# Nanobody variants against a Rhodospirillaceae proteophosphoglycan

The target was a proteophosphoglycan from Rhodospirillaceae: MAGSYKKTKSSDMQLTEPSKQVERIADLESRIPIKDFEMRIAKDGVWYHQGKPIKRLPLVKLFASVLRKEEDESYWLVTPVEKGTIEVEDAPFLAVEVQRVISNENKPFNTDFSFRTNLDEVVTCGLEHPLRVDVDPETEEPNPYIVVRDGLEAKITRSVFYELIDAANERIIDGKRFLGIWSKGIFFQLGQIDTD

The starting design was a nanobody (VHH): QVQLVESGGALVQPGGSLRLSCAASGFTNDTYMMSWYRQAPGKEREWVAAIFSIDNFTSYEDSVKGRFTISRDDARNTVYLQMNSLKPEDTAVYYCARYDFDPRLLESYWGQGTQVTVSS

Predicted complex (target, then binder):
């Protein structure tokens, strides 16, 4: 197909077909103009644009596919034509369901815990998707999170966290007792139970 | 095979209107963004407008806001650029581009372009 050669003759575009480019987003990012998306992800996982909720799940999923977290903890939407920060009140995702799979009922370390987000992503807790619990030093309230991808986390909802506590095992580590879950052969702590 | 075909370019007088079309065929991914770019003689190609495949979420370059409108017709797999209040500086070859979202790699497809000339 020779139809486009006179329009793309000195750029990175192909001359013989509709021009196709495959590029790493990181290589383009410095040249993409900054835009204010006027978007916010609330603590309850609802996305807002110009103060109004985005109700269509497929649109939210599309924006989430271009969401990135930078080293300075800022959140960006990055498209080929524009990029910009968005506000994220807590975490960009919620973990709204959990499923426990037991491959050997006699050995608790043979369990996997898989979480489903409010955007229908499923991740299995493990080295690639670690679970962490931050405890507020004043209120002692636990704030549990799981990594979904690329540093983007899901806040584990209170109801899912209670399911984890109900399924938890005790383990003694350095003389201290912890509640936690075994997933992919790794013990993830949910909380300490015999100090304080 | 995939194709993007622009049409509708013409010679118009300043203040006139024109509608460009970009017909897409052969694409299978439902999650994409379509954009219009333009390139004037001796200048770099510049972005004009974009629309997402899901919902009509749109963006515009500042110099065309309020004058240009991008839209989709799902039944025809076609994206339009309605250009009103045209100015001589809008003279360019207009290209349609399609970006399929893959979180690791950006794949883009470009059409051949359609010429818009605004002159008295």
């Amino acid at each position: 197909m020779a139809g486009s050669y006179k329009k793309t003759k000195s750029s990175d575009m192909q001359l013989t077909e509709p021009s196709k480019q495959v590029e790493r987003i990181a290589d383009l990012e410095s040249r993409i103009p900054i835009k204010d998306f006027e978007m916010r992800i609330a603590k309850d996982g609802v996305w807002y644009h110009q103060g109004k909720p985005i109700k269509r799940l497929p649109l939210v999923k599309l924006f989430a596919s271009v969401l990135r977290k930078e080293e300075d903890e800022s959140y960006w939407l990055v498209t080929p034509v524009e990029k910009g920060t968005i506000e994220v009140e807590d975490a960009p995702f919620l973990a709204v369901e959990v499923q426990r799979v037991i491959s050997n009922e006699n050995k608790p370390f043979n369990t996997d815990f898989s979480f489903r987000t409010n955007l229908d992503e499923v991740v299995t807790c493990g080295l690639e998707h670690p679970l962490r619990v931050d405890v507020d030093p004043e209120t002692e309230e636990p704030n549990p999170y799981i990594v979904v991808r690329d540093g983007l986390e899901a806040k584990i909802t209170r109801s899912v966290f209670y399911e984890l506590i109900d399924a938890a095992n005790e383990r003694i580590i350095d003389g201290k007792r912890f509640l936690g879950i075994w997933s992919k052969g790794i013990f993830f702590q949910l909380g300490q139970i015999d100090t304080d | 095979q995939v194709q993007l075909v622009e049409s509708g370019g013409a010679l118009v007088q300043p203040g006139g209107s024109l509608r460009l079309s970009c017909a897409a065929s052969g694409f299978t991914n439902d999650t994409y963004m379509m954009s219009w770019y333009r390139q004037a003689p001796g200048k770099e190609r510049e972005w004009v407008a974009a629309i997402f495949s899901i919902d009509n979420f749109t963006s515009y370059e500042d110099s065309v806001k309020g004058r240009f409108t991008i839209s989709r017709d799902d039944a025809r797999n076609t994206v339009y650029l309605q250009m009103n209040s045209l100015k001589p500086e809008d003279t360019a070859v207009y290209y349609c581009a399609r970006y399929d979202f893959d979180p690791r790699l950006l794949e883009s497809y470009w059409g051949q372009g359609t010429q818009v000339t605004v002159s008295s």

All structures and binding effects described here were computed, not observed. Residues are numbered sequentially along each chain, without an antibody numbering scheme.

The starting design sat across three parts of the target. Binder T31, F52, I54, F57 and F101 covered a hydrophobic helical face made of target P58, L59, L62, F63 and V66. Binder M33, Y37, W47, Y99 and L106 gathered around the target loop carrying P80 and V81. Binder L106, S108 and W110 formed backbone hydrogen bonds with E23, Q21 and S19 of a target strand. Among the polar side chains, binder D55 made a salt bridge with target R56, and binder S59 hydrogen-bonded to target K35 and E82.

## 1. Y32M and L106P

Combining Y32M in CDR1 with L106P in CDR3 gave a poorer predicted binder than the start. Y32 had only grazed target L62, whereas L106 had bonded to the backbone of target E23 and rested against P80. The variant could not be placed reliably. Proline lacks a backbone NH and may have disrupted the strand pairing, though its effect was not separated from that of Y32M.

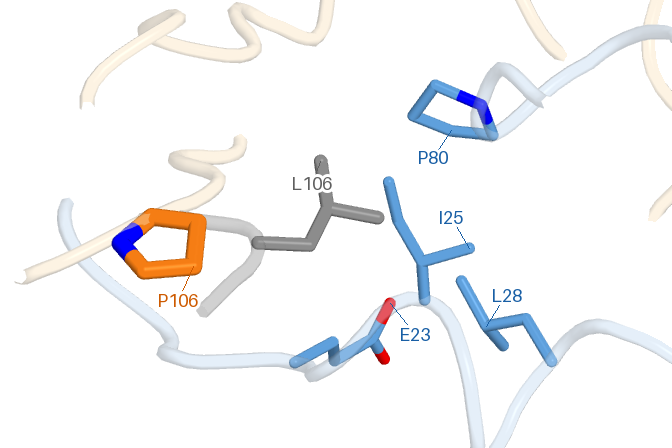
L106P near target E23, I25, L28 and P80, with the old side chain in gray, the new one in orange and target residues in blue. Only one of the repeated predictions is pictured each time, with dashes for its possible hydrogen bonds; the text follows the consensus of the predictions, so the two can differ.

## 2. F52L and L106M

F52L in CDR2 and L106M in CDR3 were together predicted to be tolerated, and the start remained the running best. L52 kept the phenylalanine's contacts with target L62 and F63, suggesting that a ring was unnecessary there. M106 reached target I25 but gave up P80 and the backbone bond to E23. As the pose shifted, the strand bonds of binder S108 and W110 also disappeared, and binder R45 approached the like-charged target R31. The contacts did not explain why these losses cost so little.

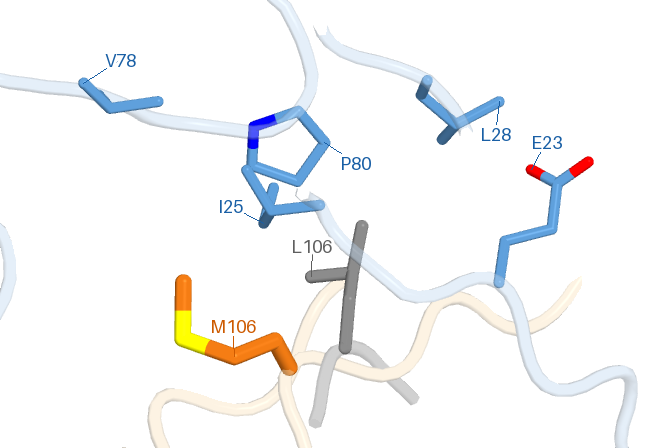
L106M with target E23, I25, L28, V78 and P80.

## 3. Y99K

The calculation strongly disfavored Y99K in CDR3. The tyrosine had lain against target P80, and with lysine no dependable arrangement of the complex emerged. Aromatic rings stack well on proline, so the replacement probably removed a useful surface while putting a charge in a largely nonpolar spot.

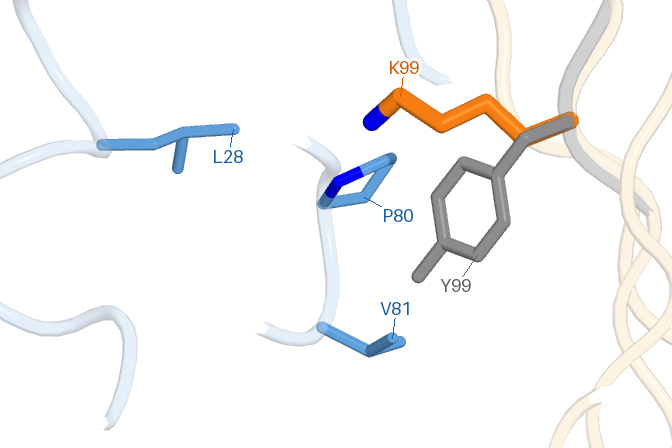
Y99K laid onto the earlier design's pose, beside target L28, P80 and V81.

## 4. Y109F

Y109F in CDR3 was predicted to be neutral and was not carried forward. Although the pose moved, phenylalanine leaned on target K20 as tyrosine had. The ring, which can lie along a lysine's hydrocarbon stem, appeared sufficient without its hydroxyl.

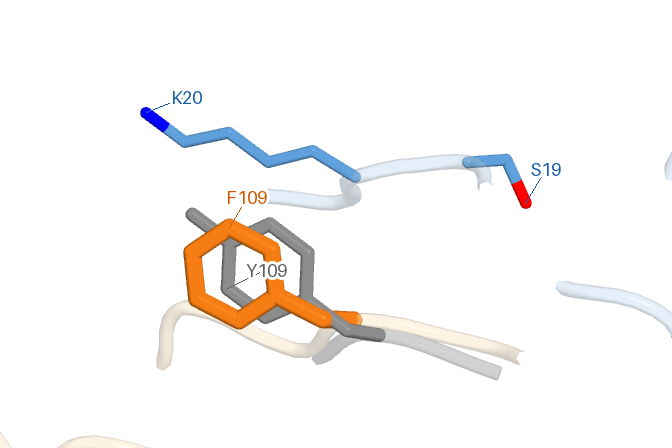
Y109F next to target S19 and K20.

## 5. I54L and F57R

The CDR2 pair I54L and F57R was predicted to be damaging. I54 had touched target P58 and L59, and F57 had met target H49 and F63; the variant's own contacts were too uncertain to read. Putting a charged arginine against that aromatic patch was a plausible cause, but this variant alone could not assign the loss.

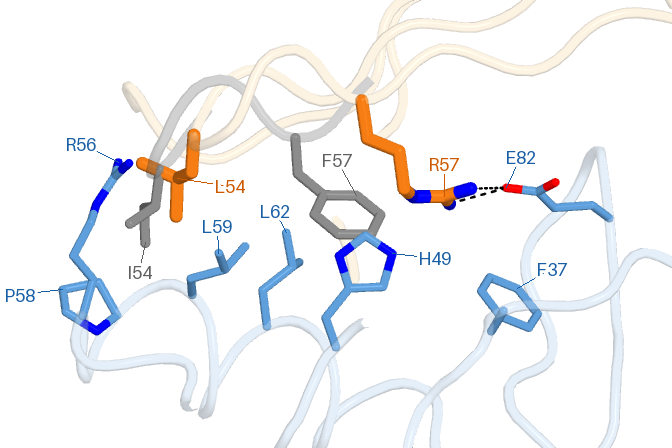
I54L and F57R among target F37, H49, R56, P58, L59, L62 and E82.

## 6. L105V and L106I

With L105V and L106I in CDR3, the nanobody was a better predicted binder, and this variant became the running best. V105 retained target V22 and R24. I106 kept the backbone bond to target E23 and the contact with P80, and added I25. The pose shifted, and binder D55 lost its close packing against target R56. Both new residues are β-branched and suit an extended backbone, so the pair may have steadied the strand pairing while covering more nonpolar surface.

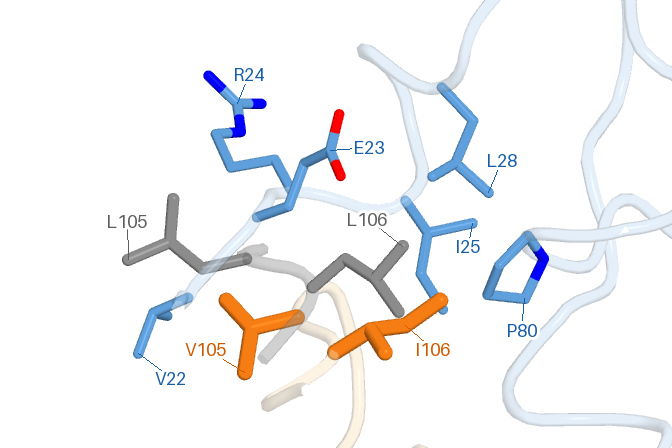
L105V and L106I alongside target V22, E23, R24, I25, L28 and P80.

## 7. I54L

On its own, I54L in CDR2 was predicted to be tolerated, leaving the running best unchanged. Isoleucine had contacted target R56, P58 and L59. Leucine kept the latter two and met R56 through a hydrogen bond involving the backbone. The two isomers seemed interchangeable here, which pointed to F57R as the likelier problem in variant 5.

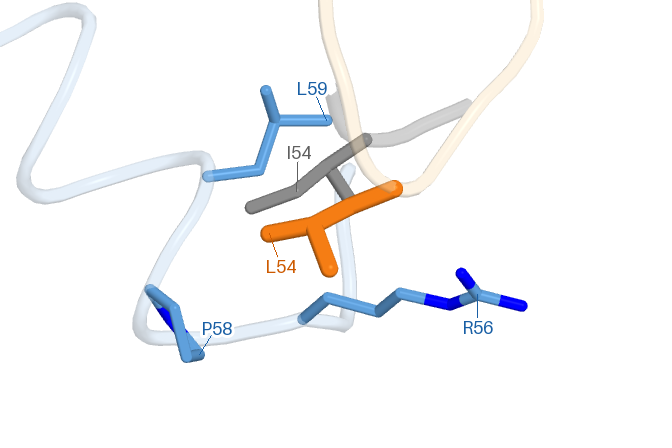
I54L with target R56, P58 and L59.

## 8. F57S and Y109Q

A far poorer predicted binder resulted from F57S in CDR2 together with Y109Q in CDR3. F57 had covered target H49, L59 and F63, and Y109 had lain along target K20. No credible binding mode was found afterward. Exchanging two rings for smaller polar groups presumably removed too much packing, although each replacement's share was unknown.

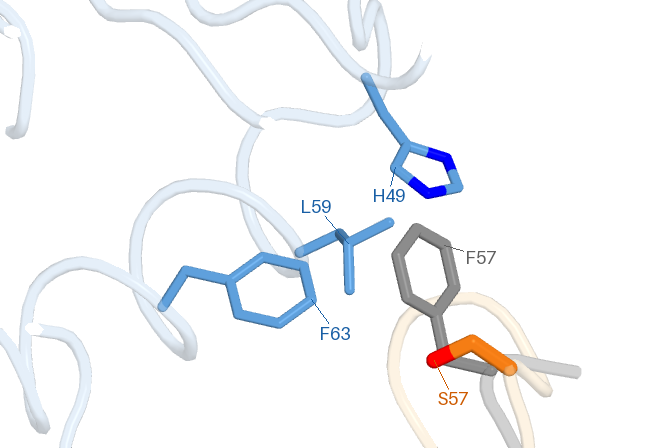
F57S laid onto the earlier design's pose, near target H49, L59 and F63.

## 9. T31D and S59L

T31D in CDR1 with S59L in CDR2 was disfavored by the calculation. T31 had touched target L62, but D31 found no lasting partner. Binder position 59 traded its hydrogen bond to target E82 for a nonpolar contact with target F37. Elsewhere, binder F52 lost target F63, while binder D55 regained its packing against target R56. Either a charge beside the hydrophobic helix or the missing hydrogen bond could have contributed.

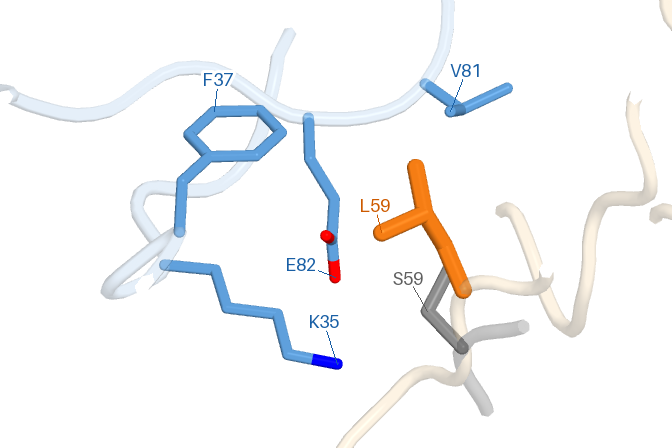
S59L amid target K35, F37, V81 and E82.

## 10. V105F

The calculation was indifferent to V105F in CDR3, so valine stayed. Valine had contacted target V22 and R24, while phenylalanine reached only V22. This site on the strand apparently had room for a ring but offered it nothing extra.

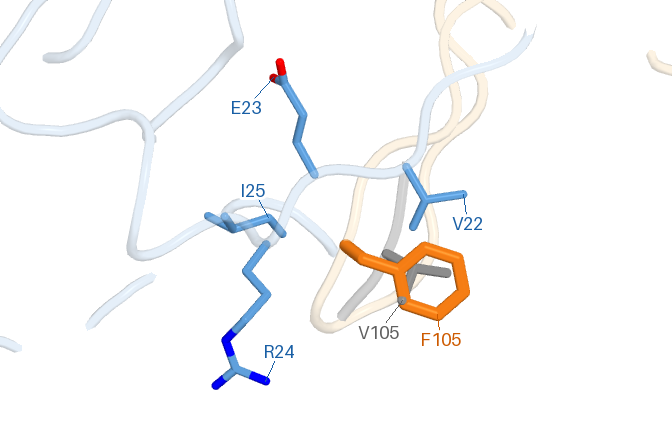
V105F beside target V22, E23, R24 and I25.

## 11. F101Y

F101Y in CDR3 was predicted to be severely damaging. Phenylalanine had sat between target V66 and P80, and the tyrosine variant had no well-defined position on the target. Since only a hydroxyl was added, the site was probably too tight or too nonpolar to accommodate that group.

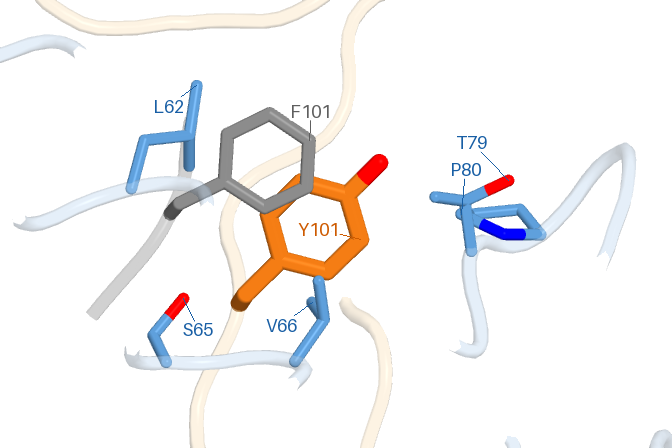
F101Y with target L62, S65, V66, T79 and P80.

## 12. M33A and F57M

Pairing M33A in CDR1 with F57M in CDR2 produced a much poorer predicted binder. M33 had rested on target P80 and V81, and F57 on target H49, L59 and F63. The new complex could not be modelled with confidence. Both replacements were nonpolar, so lost volume or shape at one or both sites was the likely explanation.

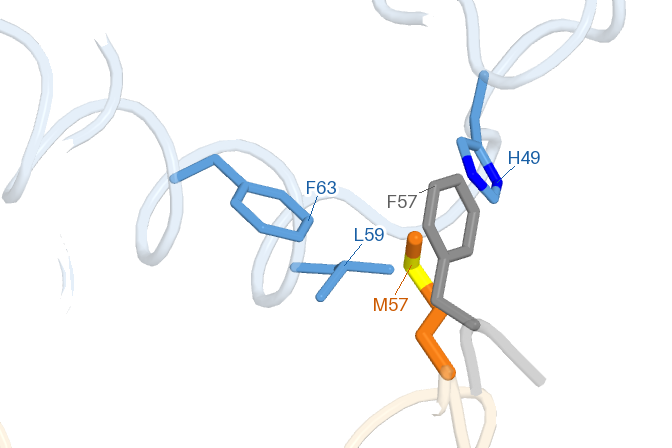
F57M near target H49, L59 and F63.

## 13. I54Y and S108D

I54Y in CDR2 combined with S108D in CDR3 was heavily disfavored by the calculation. I54 had met target R56, P58 and L59, while S108 had paired with the backbone of target Q21. No trustworthy geometry remained to inspect. Aspartate is a poor strand former and might have disturbed that pairing, but the bulkier tyrosine could not be excluded on this evidence.

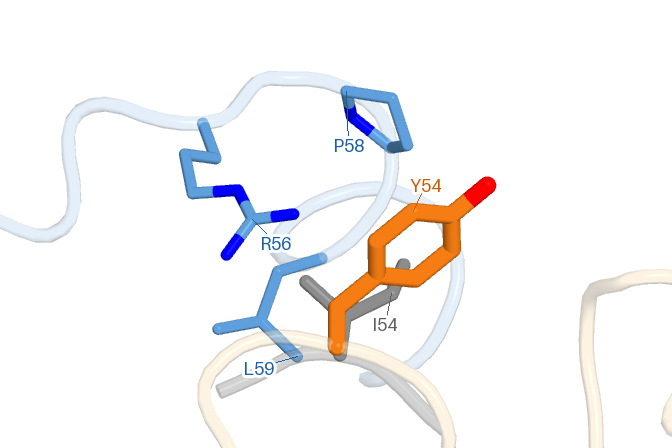
I54Y beside target R56, P58 and L59.

## 14. D102Q

D102Q in CDR3 was predicted to be advantageous, and it joined V105 and I106 in the running best. Aspartate had made no persistent target contact, and glutamine only brushed target I25. Binder V105 gained a contact with target E23, while binder F57 lost one with target L59. These small changes did not clearly explain the gain; removing the charge may have helped the loop settle.

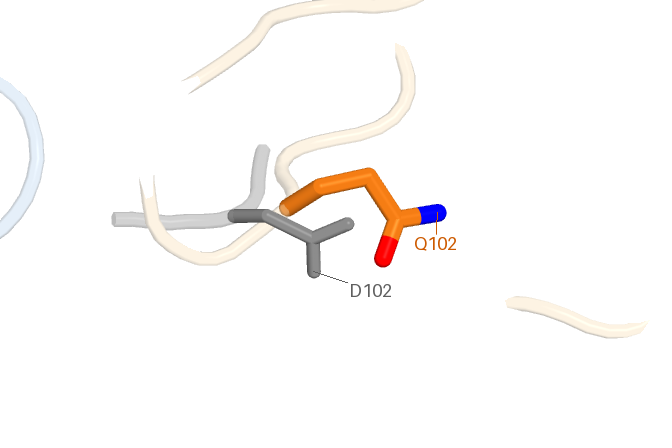
D102Q, with no target residue close enough to be drawn.

## 15. F57Y

The CDR2 replacement F57Y made a poorer predicted binder than the new running best. Tyrosine kept target H49 and F63 and, in a shifted pose, also reached target F37 and M39. The wider contact did not pay, possibly because the hydroxyl was costly to bury or displaced the binder from a better fit.

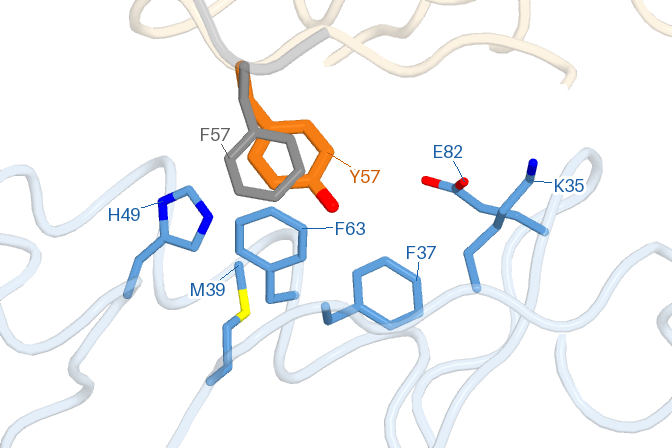
F57Y among target K35, F37, M39, H49, F63 and E82.

## 16. F101G and R104Q

Together, F101G and R104Q in CDR3 were predicted to be highly damaging. F101 had pressed against target L62 and V66, and R104 had made a backbone hydrogen bond with target I25. Where the variant would sit was unresolved. Glutamine can in principle keep a backbone bond, whereas glycine removes the ring and loosens the loop, making F101G the likelier, though unproven, cause.

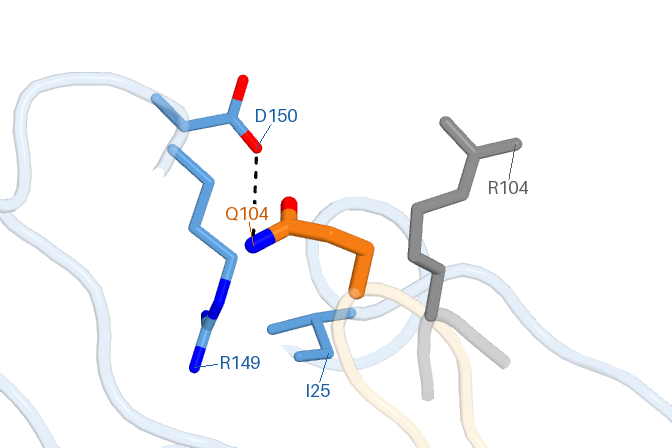
R104Q with target I25, R149 and D150.

## 17. F52L and I54Y

The calculation favored the CDR2 pair F52L and I54Y, and both entered the running best. L52 kept target F63 but let go of L62. Y54 retained target P58 and L59 and added R56, whose flat charged group can pair well with a ring. Binder Q1, F57 and F101 gained contacts with target E17, L59 and P80, respectively. Shrinking one side chain while enlarging its neighbor may have fitted the helix better, though neither was tested alone. The result also made S108D the stronger suspect in variant 13.

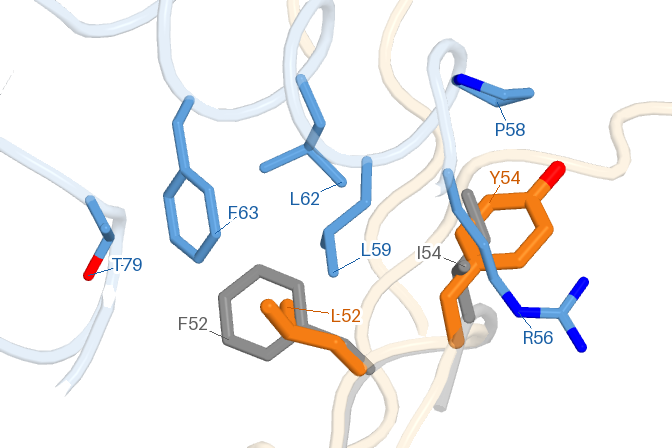
F52L and I54Y with target R56, P58, L59, L62, F63 and T79.

## The final design and what the predictions favor

The best design overall carried F52L, I54Y, D102Q, L105V and L106I: QVQLVESGGALVQPGGSLRLSCAASGFTNDTYMMSWYRQAPGKEREWVAAILSYDNFTSYEDSVKGRFTISRDDARNTVYLQMNSLKPEDTAVYYCARYDFQPRVIESYWGQGTQVTVSS

It was a far better predicted binder than the start, although confidence in its modelled interface was only moderate.

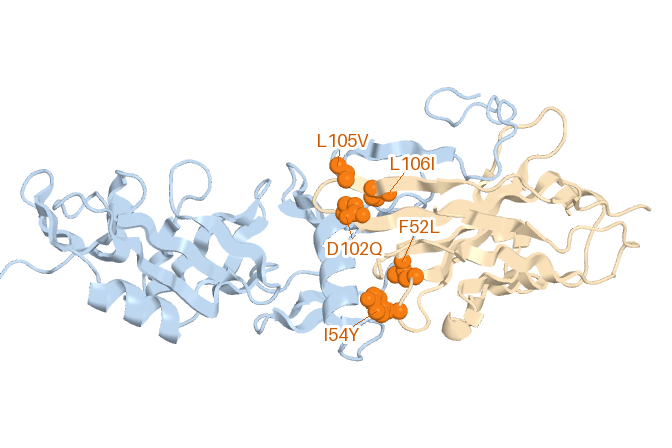
The whole final complex, with the target in pale blue, the binder in pale orange and the side chains that differ from the start as orange spheres.

The predictions favored an aromatic core on the binder: Y99 against target P80, F101 between that proline and the helix, and F57 against target H49, L59 and F63. Phenylalanine was preferred to tyrosine at both 57 and 101. Around this core, the best model had binder L52 and Y54 on the helix and M33 and W47 on target V81, and it kept the polar links from binder D55 and S59 to target R56 and E82.

Along the target strand, the predictions favored an extended binder segment, with backbone bonds from positions 104, 106, 108 and 110, the β-branched pair V105 and I106, and a neutral glutamine nearby at 102. Binder positions 54 and 105 accepted more than one hydrophobic shape, and either tyrosine or phenylalanine served at 109.

The clearest things to avoid in the binder, by these calculations, were lysine at 99 and an added hydroxyl at 57 or 101. Paired replacements also argued, less directly, against shrinking 33, 57 or 101, placing a charge at 31 or 57, removing the hydrogen bond at 59, and putting proline at 106 or aspartate at 108.